# Designing a nanobody against a bacterial response regulator

Our target is a bacterial response regulator, or possibly one domain of it: MTKRILIAEDDLMSSEMLATFARGKGYEVVAVLDGVELLTMLAEQQFDVIITDLMMATLDGASATEIMRMLEITTPVIALTALSADEIELVKDKFIKVYQKPCDFNALFECVSLLTGEAA

We start from this nanobody of 122 residues: QVQLQESGGGSVQPGGSLTLSCAASGYTENIVLMGWFRQAPGKENEGVAAILTEIPLTTYADSVKGRFTISRDNAKDTVYLRMNSLKPEDTAIYYCASKLKNGSFLFLFDYWGQGTQVTVSS

Folding the sequences together gives this model.
């Protein structure tokens, strides 16, 4: 059963690098550009893990995650963000894990592997 | 800035119906989410229903599912809460809240109304 990752990232180069790495690990990937598209996609399809930036235009990743929970969507959410450590501290309880950019993708995908039950 | 004004509150017998309105004014084109919250005497504020403005996604508290409907007027910046099959435990002050595009990432809702009283008395 192929595990599916939803990526919300408004920088297209960063999104494609992340998606390419995830596909190289055997995941299916859907990528969206903001929190509204993230919620739209979650209304239409199921995913095993969400990776989201926090600072996105239109709707930020922290707000989108809270709305997800109001919609009773329990999919684990990993944040990947350029925010400072102090800013991350204020919102990290909304996420199962927060990584600061630049992020070691091997570390990120070890976390994804644990969340999806995939063999490392 | 956004201002929110609730209306439509009142008293009703159990089993009755009311429709609340929340009219938004100001920079309303930036609203992405509107919601209803309520606070009963001696209880914490609880979310009741919410609606996204750009896509037709709605959510409801378990306690009101099937009885309450949130909707939005496409032509106006107004959100409605139709409350059917009302129960005494629905008695509360009902608040409207809004989330703006590029609003705070620290708190979901940026602006709140002053509330409207709903009383369901047997």
């Amino acid at each position: 059963m192929t595990k599916r990752i939803l990526i919300a990232e408004d920088d297209l180069m960063s999104s494609e690098m992340l998606a390419t790495f995830a596909r190289g690990k055997g995941y299916e990937v859907v990528a969206v550009l903001d929190g509204v598209e993230l919620l739209t996609m979650l209304a239409e399809q199921q995913f095993d893990v969400i990776i989201t930036d926090l600072m996105m235009a239109t709707l930020d990743g922290a707000s989108a995650t809270e709305i997800m929970r109001m919609l009773e969507i329990t999919t684990p959410v990993i944040a990947l963000t350029a925010l400072s450590a102090d800013e991350i501290e204020l919102v990290k309880d909304k996420f199962i894990k927060v990584y600061q950019k630049p992020c070691d993708f091997n570390a990120l995908f070890e976390c994804v592997s644990l969340l999806t039950g995939e063999a490392a | 800035q956004v201002q929110l004004q609730e209306s439509g509150g009142g008293s009703v017998q159990p089993g009755g119906s009311l429709t609340l309105s929340c009219a938004a004014s100001g920079y309303t084109e930036n609203i992405v989410l509107m919601g209803w919250f309520r606070q009963a005497p001696g209880k914490e504020n609880e979310g009741v229903a919410a609606i996204l403005t750009e896509i037709p996604l709605t959510t409801y508290a378990d306690s009101v599912k099937g009885r309450f409907t949130i909707s939005r007027d496409n032509a106006k910046d107004t959100v409605y809460l139709r409350m059917n099959s009302l129960k005494p435990e629905d008695t509360a002050i009902y608040y409207c809240a809004s989330k703006l595009k590029n609003g705070s990432f620290l708190f979901l809702f940026d602006y709140w109304g002053q509330g409207t009283q709903v009383t369901v008395s047997s």

The site includes the target's helical residues V36, L39, T40, S63, E66, I67, M70, L71, E87, L90 and V91, along with loop residues such as M55, T58, L59, D60, E72 and L83. Numbering runs sequentially along each chain and follows no antibody scheme. Every structure and outcome you will hear about is computed, and none is measured in a laboratory.

Each step makes substitutions in the nanobody and compares the result with the parent, the best design so far.

Step 1. We begin with L33N+L52R. In CDR1, L33 rests against the target's I67, while L52 in CDR2 only grazes L39 and I67. Predicted binding is greatly reduced, and the variant cannot be placed reliably on the target. Polar and charged groups probably suit this greasy patch poorly.

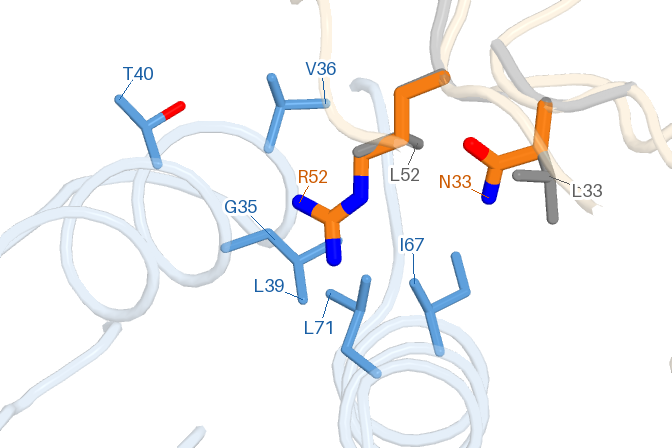
L33N+L52R, laid onto the parent's pose near the target's L39 and I67, with old side chains gray, new ones orange and target residues blue. The close-ups each come from a single predicted structure, whose polar contacts are dashed; only those that persist from model to model count as bonds in the text.

Step 2. S104Q+L106R+L108V changes CDR3. S104 brushes the target's D60 and S63, L106 meets L90, and L108 lies across S63, E66 and I67. The combination is predicted to be severely damaging, with no dependable pose. A charge beside L90 and a shorter side chain at 108 are both plausible causes.

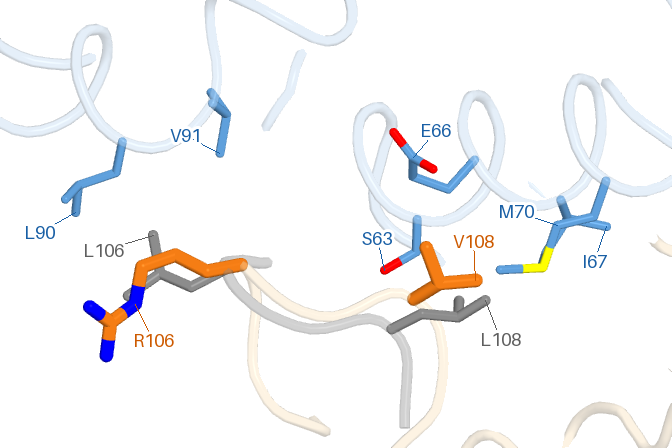
L106R+L108V, with the target's S63, E66, I67 and L90.

Step 3. Now consider L33N+K99R+F107L. L33 covers the target's I67. In CDR3, K99 touches L59, forms a salt bridge with D60 and hydrogen-bonds to S63, while F107 skims S63 and E66. This is predicted to weaken binding sharply, and the pose is again uncertain. L33N is shared with step 1, which casts suspicion on it without isolating it.

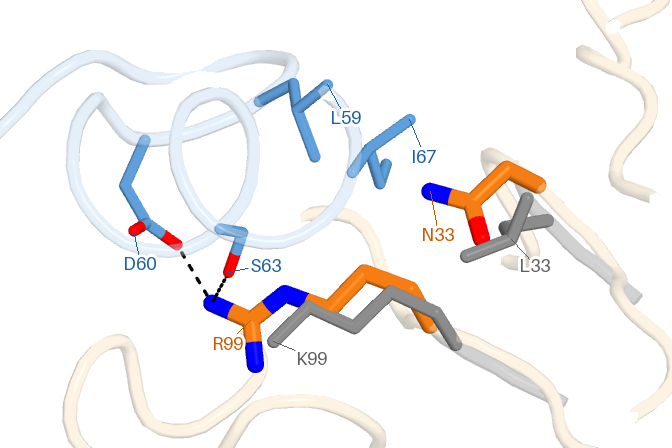
L33N+K99R, with the target's L59, D60, S63 and I67.

Step 4. E54L+T59W lies in CDR2. E54 hardly reaches the target's V36; T59 touches M70 and hydrogen-bonds to its backbone. Predicted binding is improved, and this becomes the parent. L54 now sits against V36, and W59 keeps both interactions with M70 while extending to L71. Both substitutions likely help by burying more nonpolar surface.

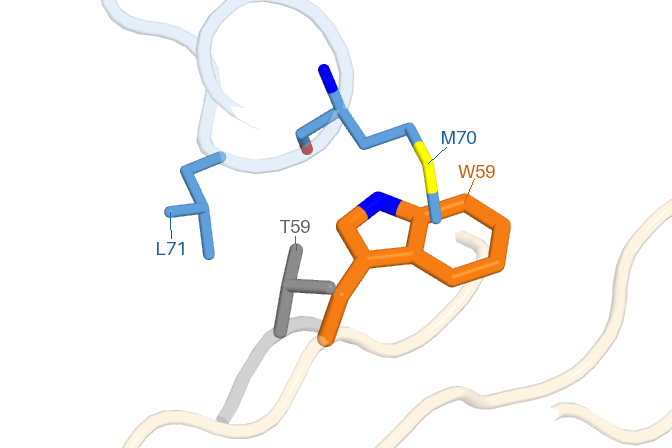
T59W, with the target's M70 and L71.

Step 5. Next comes A50V+F105P+L106F. A50 in CDR2 grazes the target's M70. F105 spans M55, D60, L83, E87 and V91, and L106 touches L90. The variant is superior by the score, so we carry it forward. V50 makes fuller contact with M70. P105 retains M55 and D60, while F106 covers L83, E87, L90 and V91. The aromatic ring has effectively moved along by one position, and proline may steady the loop around it. The binder's L57 also gains contact with L71, and K99 with S63.

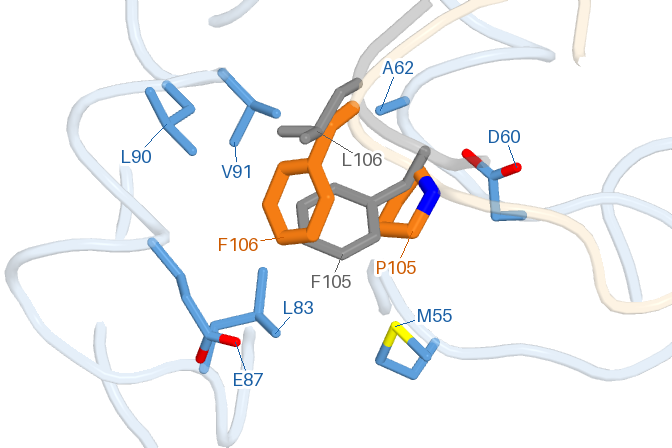
F105P+L106F, with the target's M55, D60, L83, E87, L90 and V91.

Step 6. F106G+F107S replaces the ring covering the target's L83, E87, L90 and V91, and a neighbor that only brushes S63. Predicted binding is heavily reduced, and no trustworthy pose emerges. Glycine has no side chain to fill that patch, which seems the likeliest explanation.

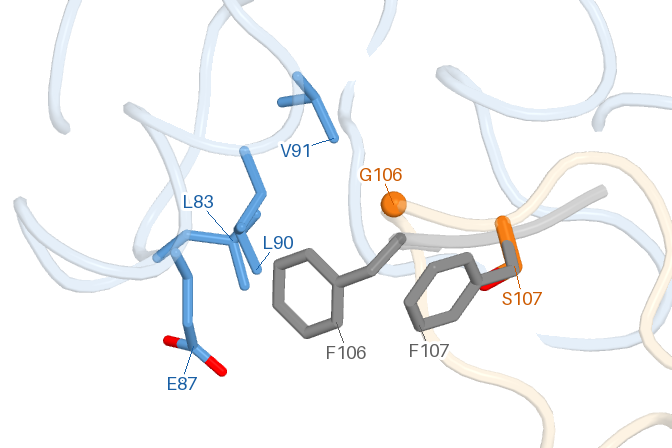
F106G+F107S, with the target's L83, E87, L90 and V91.

Step 7. In W59T+K99R+P105I, the outgoing residues hold the target's M70 and L71 (W59), L59, D60 and S63 (K99), and M55 and D60 (P105). The result is far inferior by the score. T59 loses L71. R99 keeps the salt bridge and hydrogen bond but no longer fits snugly against L59 and S63. I105 adds L83, and framework K65 pairs with the target's E72, yet these gains apparently fail to compensate.

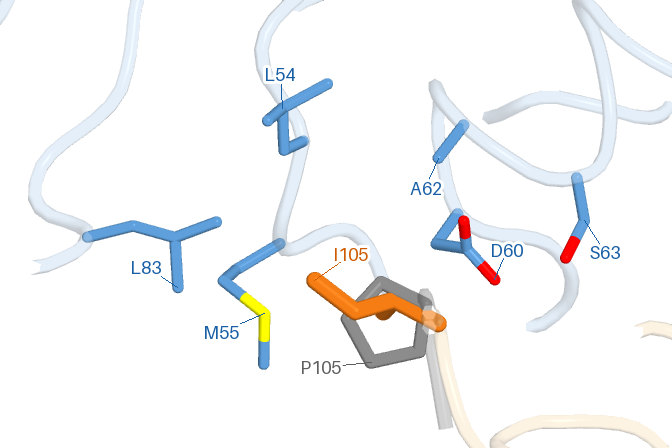
P105I, with the target's M55, D60 and L83.

Step 8. Take V50P+L57I+S104A. V50 contacts the target's M70, L57 in CDR2 contacts L71, and S104 lightly touches D60 and S63. The set is predicted to be very damaging. P50 reaches both M70 and L71, I57 shifts to T40, and several nonpolar contacts appear elsewhere. However, W59 and K99 lose their hydrogen bonds to M70 and S63. Proline may distort the strand, shifting how the nanobody sits.

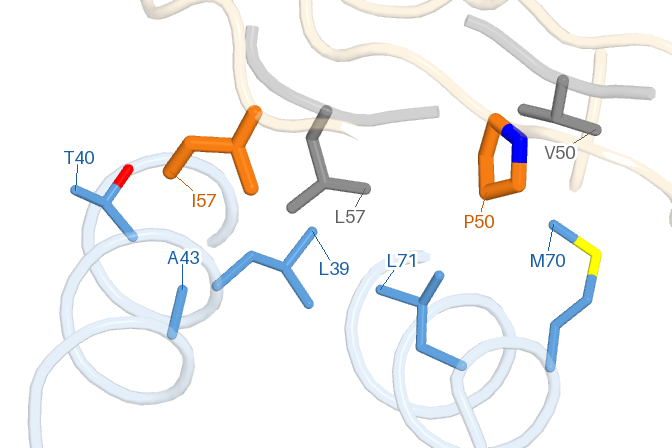
V50P+L57I, with the target's T40, M70 and L71.

Step 9. L54T+K101N+L108H alters the contacts with the target's V36, with T58, and with S63, E66 and I67, respectively. Predicted binding is reduced drastically, leaving the pose unresolved. Two leucines turn more polar at once, so lost hydrophobic contact is a reasonable guess.

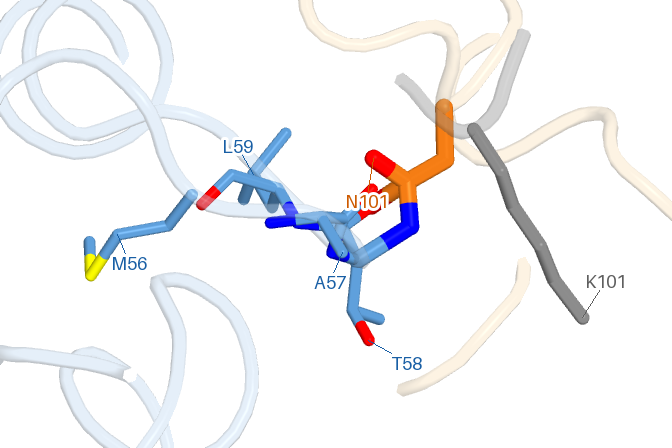
K101N, with the target's M56, T58 and L59.

Step 10. V50F+W59K changes two residues that meet the target's M70, with W59 also touching L71. The pair is predicted to weaken binding substantially. F50 still touches M70, and K59 makes a salt bridge with E72, but the backbone hydrogen bond and the L71 contact disappear. The binder's I55 also leaves V36. An exposed charge pair is probably poor payment for tryptophan's broad surface, though F50 could contribute through crowding.

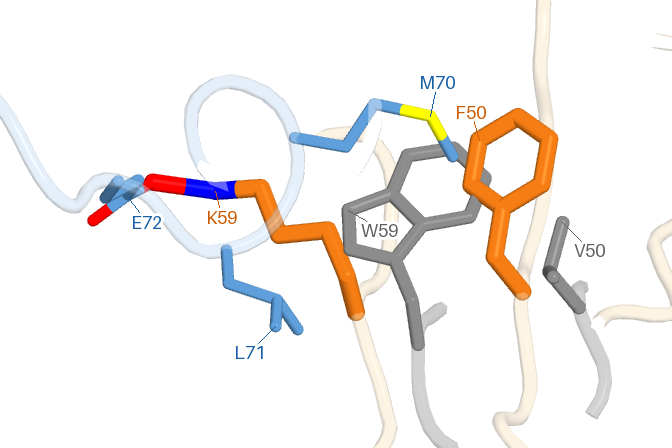
V50F+W59K, with the target's M70, L71 and E72.

Step 11. We turn to L52D+S104A+L108I. L52 grazes the target's L39 and I67, S104 grazes D60 and S63, and L108 lies on S63, E66 and I67. By the score this is much inferior, and its placement is unreliable. As in step 1, a charge at 52 faces a nonpolar patch, and isoleucine's different branching may also fit badly at 108.

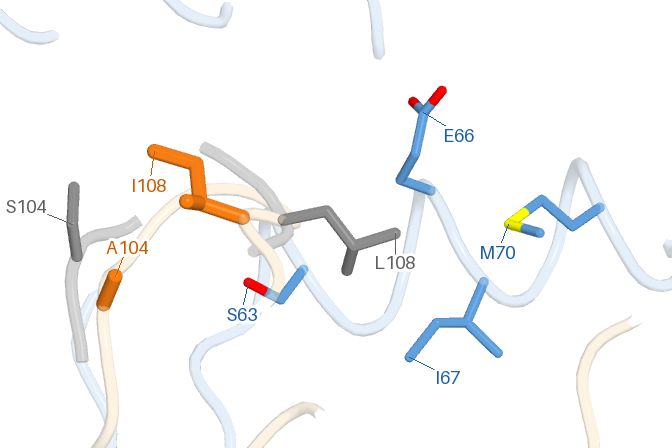
S104A+L108I, with the target's S63, E66 and I67.

Step 12. W59I+S104Y+F106M exchanges the rings on the target's M70 and L71 and on L83, E87, L90 and V91, plus the serine near D60. Predicted binding is markedly reduced. I59 keeps both nonpolar contacts but lacks the hydrogen bond, M106 loses L83, and Y104 only skims D60 and E87. The binder's L57 slips off L71 too. Hydrophobicity alone seems insufficient without the right shape.

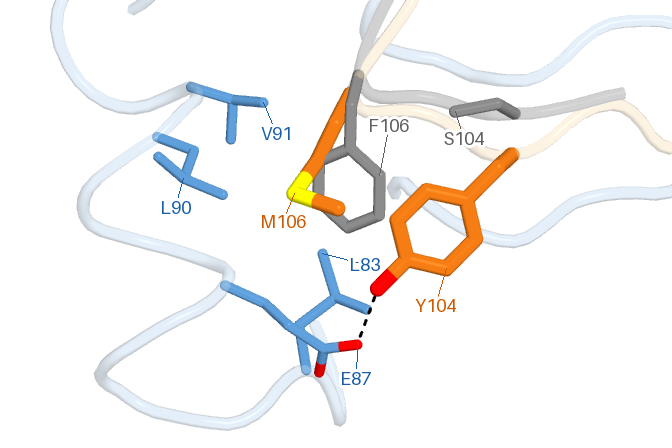
S104Y+F106M, with the target's L83, E87, L90 and V91.

Step 13. K99R+P105F+F106P replaces the lysine at the target's D60 and swaps the proline on M55 and D60 with the ring on L83, E87, L90 and V91. This is predicted to be strongly damaging. F105 reaches M55, L83 and V91, but P106 touches only L90, and R99 again keeps only its polar interactions. The order of proline and ring may matter, although K99R clouds the comparison.

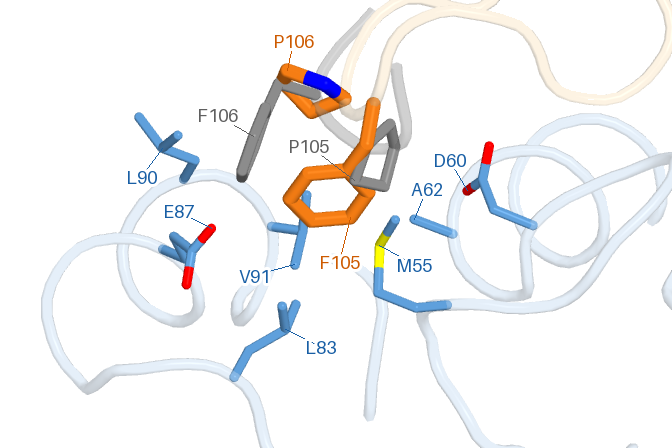
P105F+F106P, with the target's M55, L83, L90 and V91.

Step 14. In E29D+N102G+D110E, neither E29 in CDR1 nor D110 in CDR3 has a lasting target contact. N102 makes two hydrogen bonds to the backbone of the target's T58, one through its own backbone. The combination is predicted to strengthen binding and becomes the parent. G102 keeps just the backbone-to-backbone bond, and D29 and E110 stay out of contact. The contacts do not explain the gain; perhaps glycine eases the loop's turn.

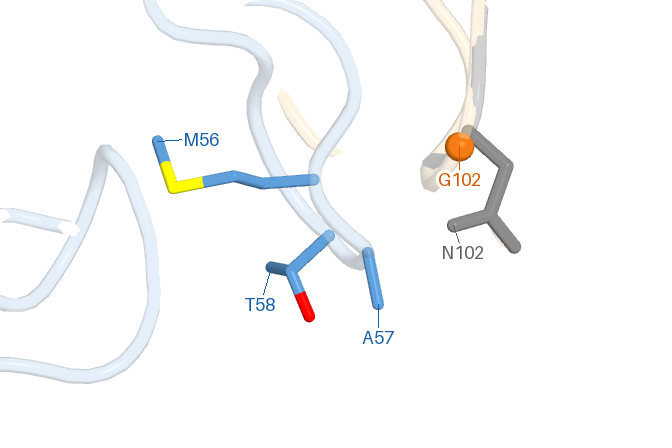
N102G, with the target's M56, A57 and T58.

Step 15. I55T+L57M+W59Y changes CDR2 where it meets the target's V36, L71 and M70. Predicted binding is reduced. T55 only brushes V36 and T40, and M57 moves to L39. Y59 covers M70 and L71 without the hydrogen bond, and the binder's V50 loses M70. Tyrosine appears to reproduce only part of tryptophan's role.

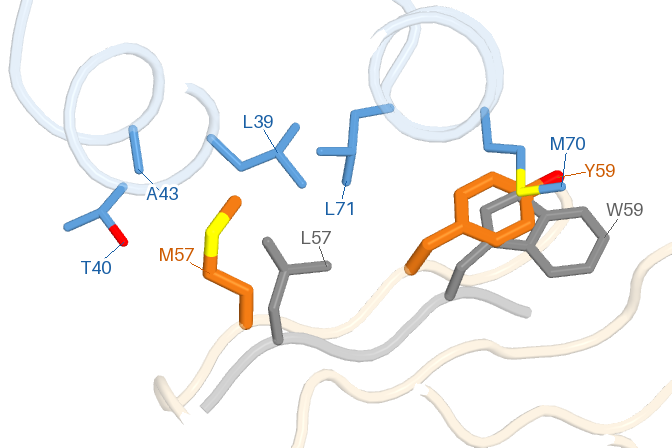
L57M+W59Y, with the target's L39, M70 and L71.

Step 16. With V50A+K99R+F107K, we replace V50 on the target's M70, K99 at L59, D60 and S63, and F107, which grazes S63. The variant is predicted to weaken binding greatly. A50 scarcely reaches M70, R99 keeps only its salt bridge and hydrogen bond, and K107 makes no lasting contact. The binder's L57 and W59 both lose L71, suggesting a looser fit overall.

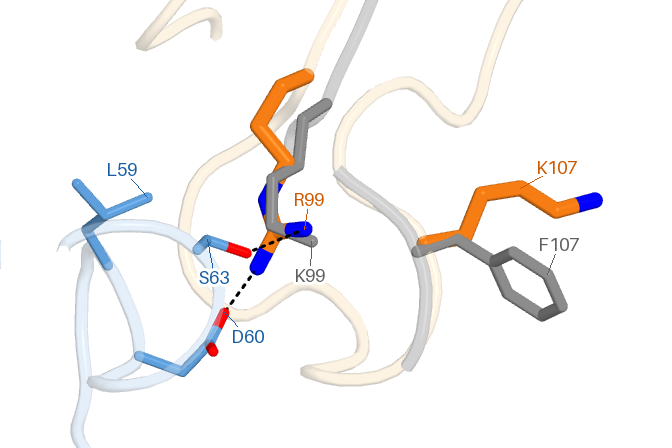
K99R+F107K, with the target's L59, D60 and S63.

The best design is therefore the one from step 14, carrying E29D+A50V+E54L+T59W+N102G+F105P+L106F+D110E. Its predicted binding is greatly improved over the start, and its interface is modelled with confidence: QVQLQESGGGSVQPGGSLTLSCAASGYTDNIVLMGWFRQAPGKENEGVAVILTLIPLTWYADSVKGRFTISRDNAKDTVYLRMNSLKPEDTAIYYCASKLKGGSPFFLFEYWGQGTQVTVSS

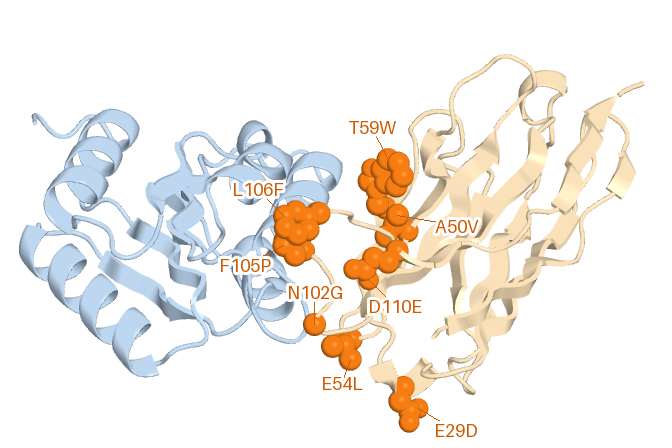
The final complex, with the target pale blue, the binder pale orange and side chains that differ from the start as orange spheres.

So what does this target want? Since substitutions always came in groups, our reading of single positions remains an inference. The predictions favor nonpolar cover over the target's V36, I67, M70 and L71, supplied by the binder's L33, V50, L54, I55 and L57. At 59 they favor tryptophan, which both covers M70 and L71 and hydrogen-bonds to the M70 backbone.

In CDR3, they favor K99 paired with the target's D60 and S63, K101 and the backbone of G102 against T58, and P105 against M55 and D60. They also favor a ring at 106 across L83, E87, L90 and V91, and leucine at 108 over S63, E66 and I67.

They argue against polar or charged replacements at 33 and 52, proline at 50, and giving up the rings at 59 and 106. Even the conservative K99R, L108I and L108V appear only in variants with much weaker predicted binding, so shape seems to matter here alongside chemistry.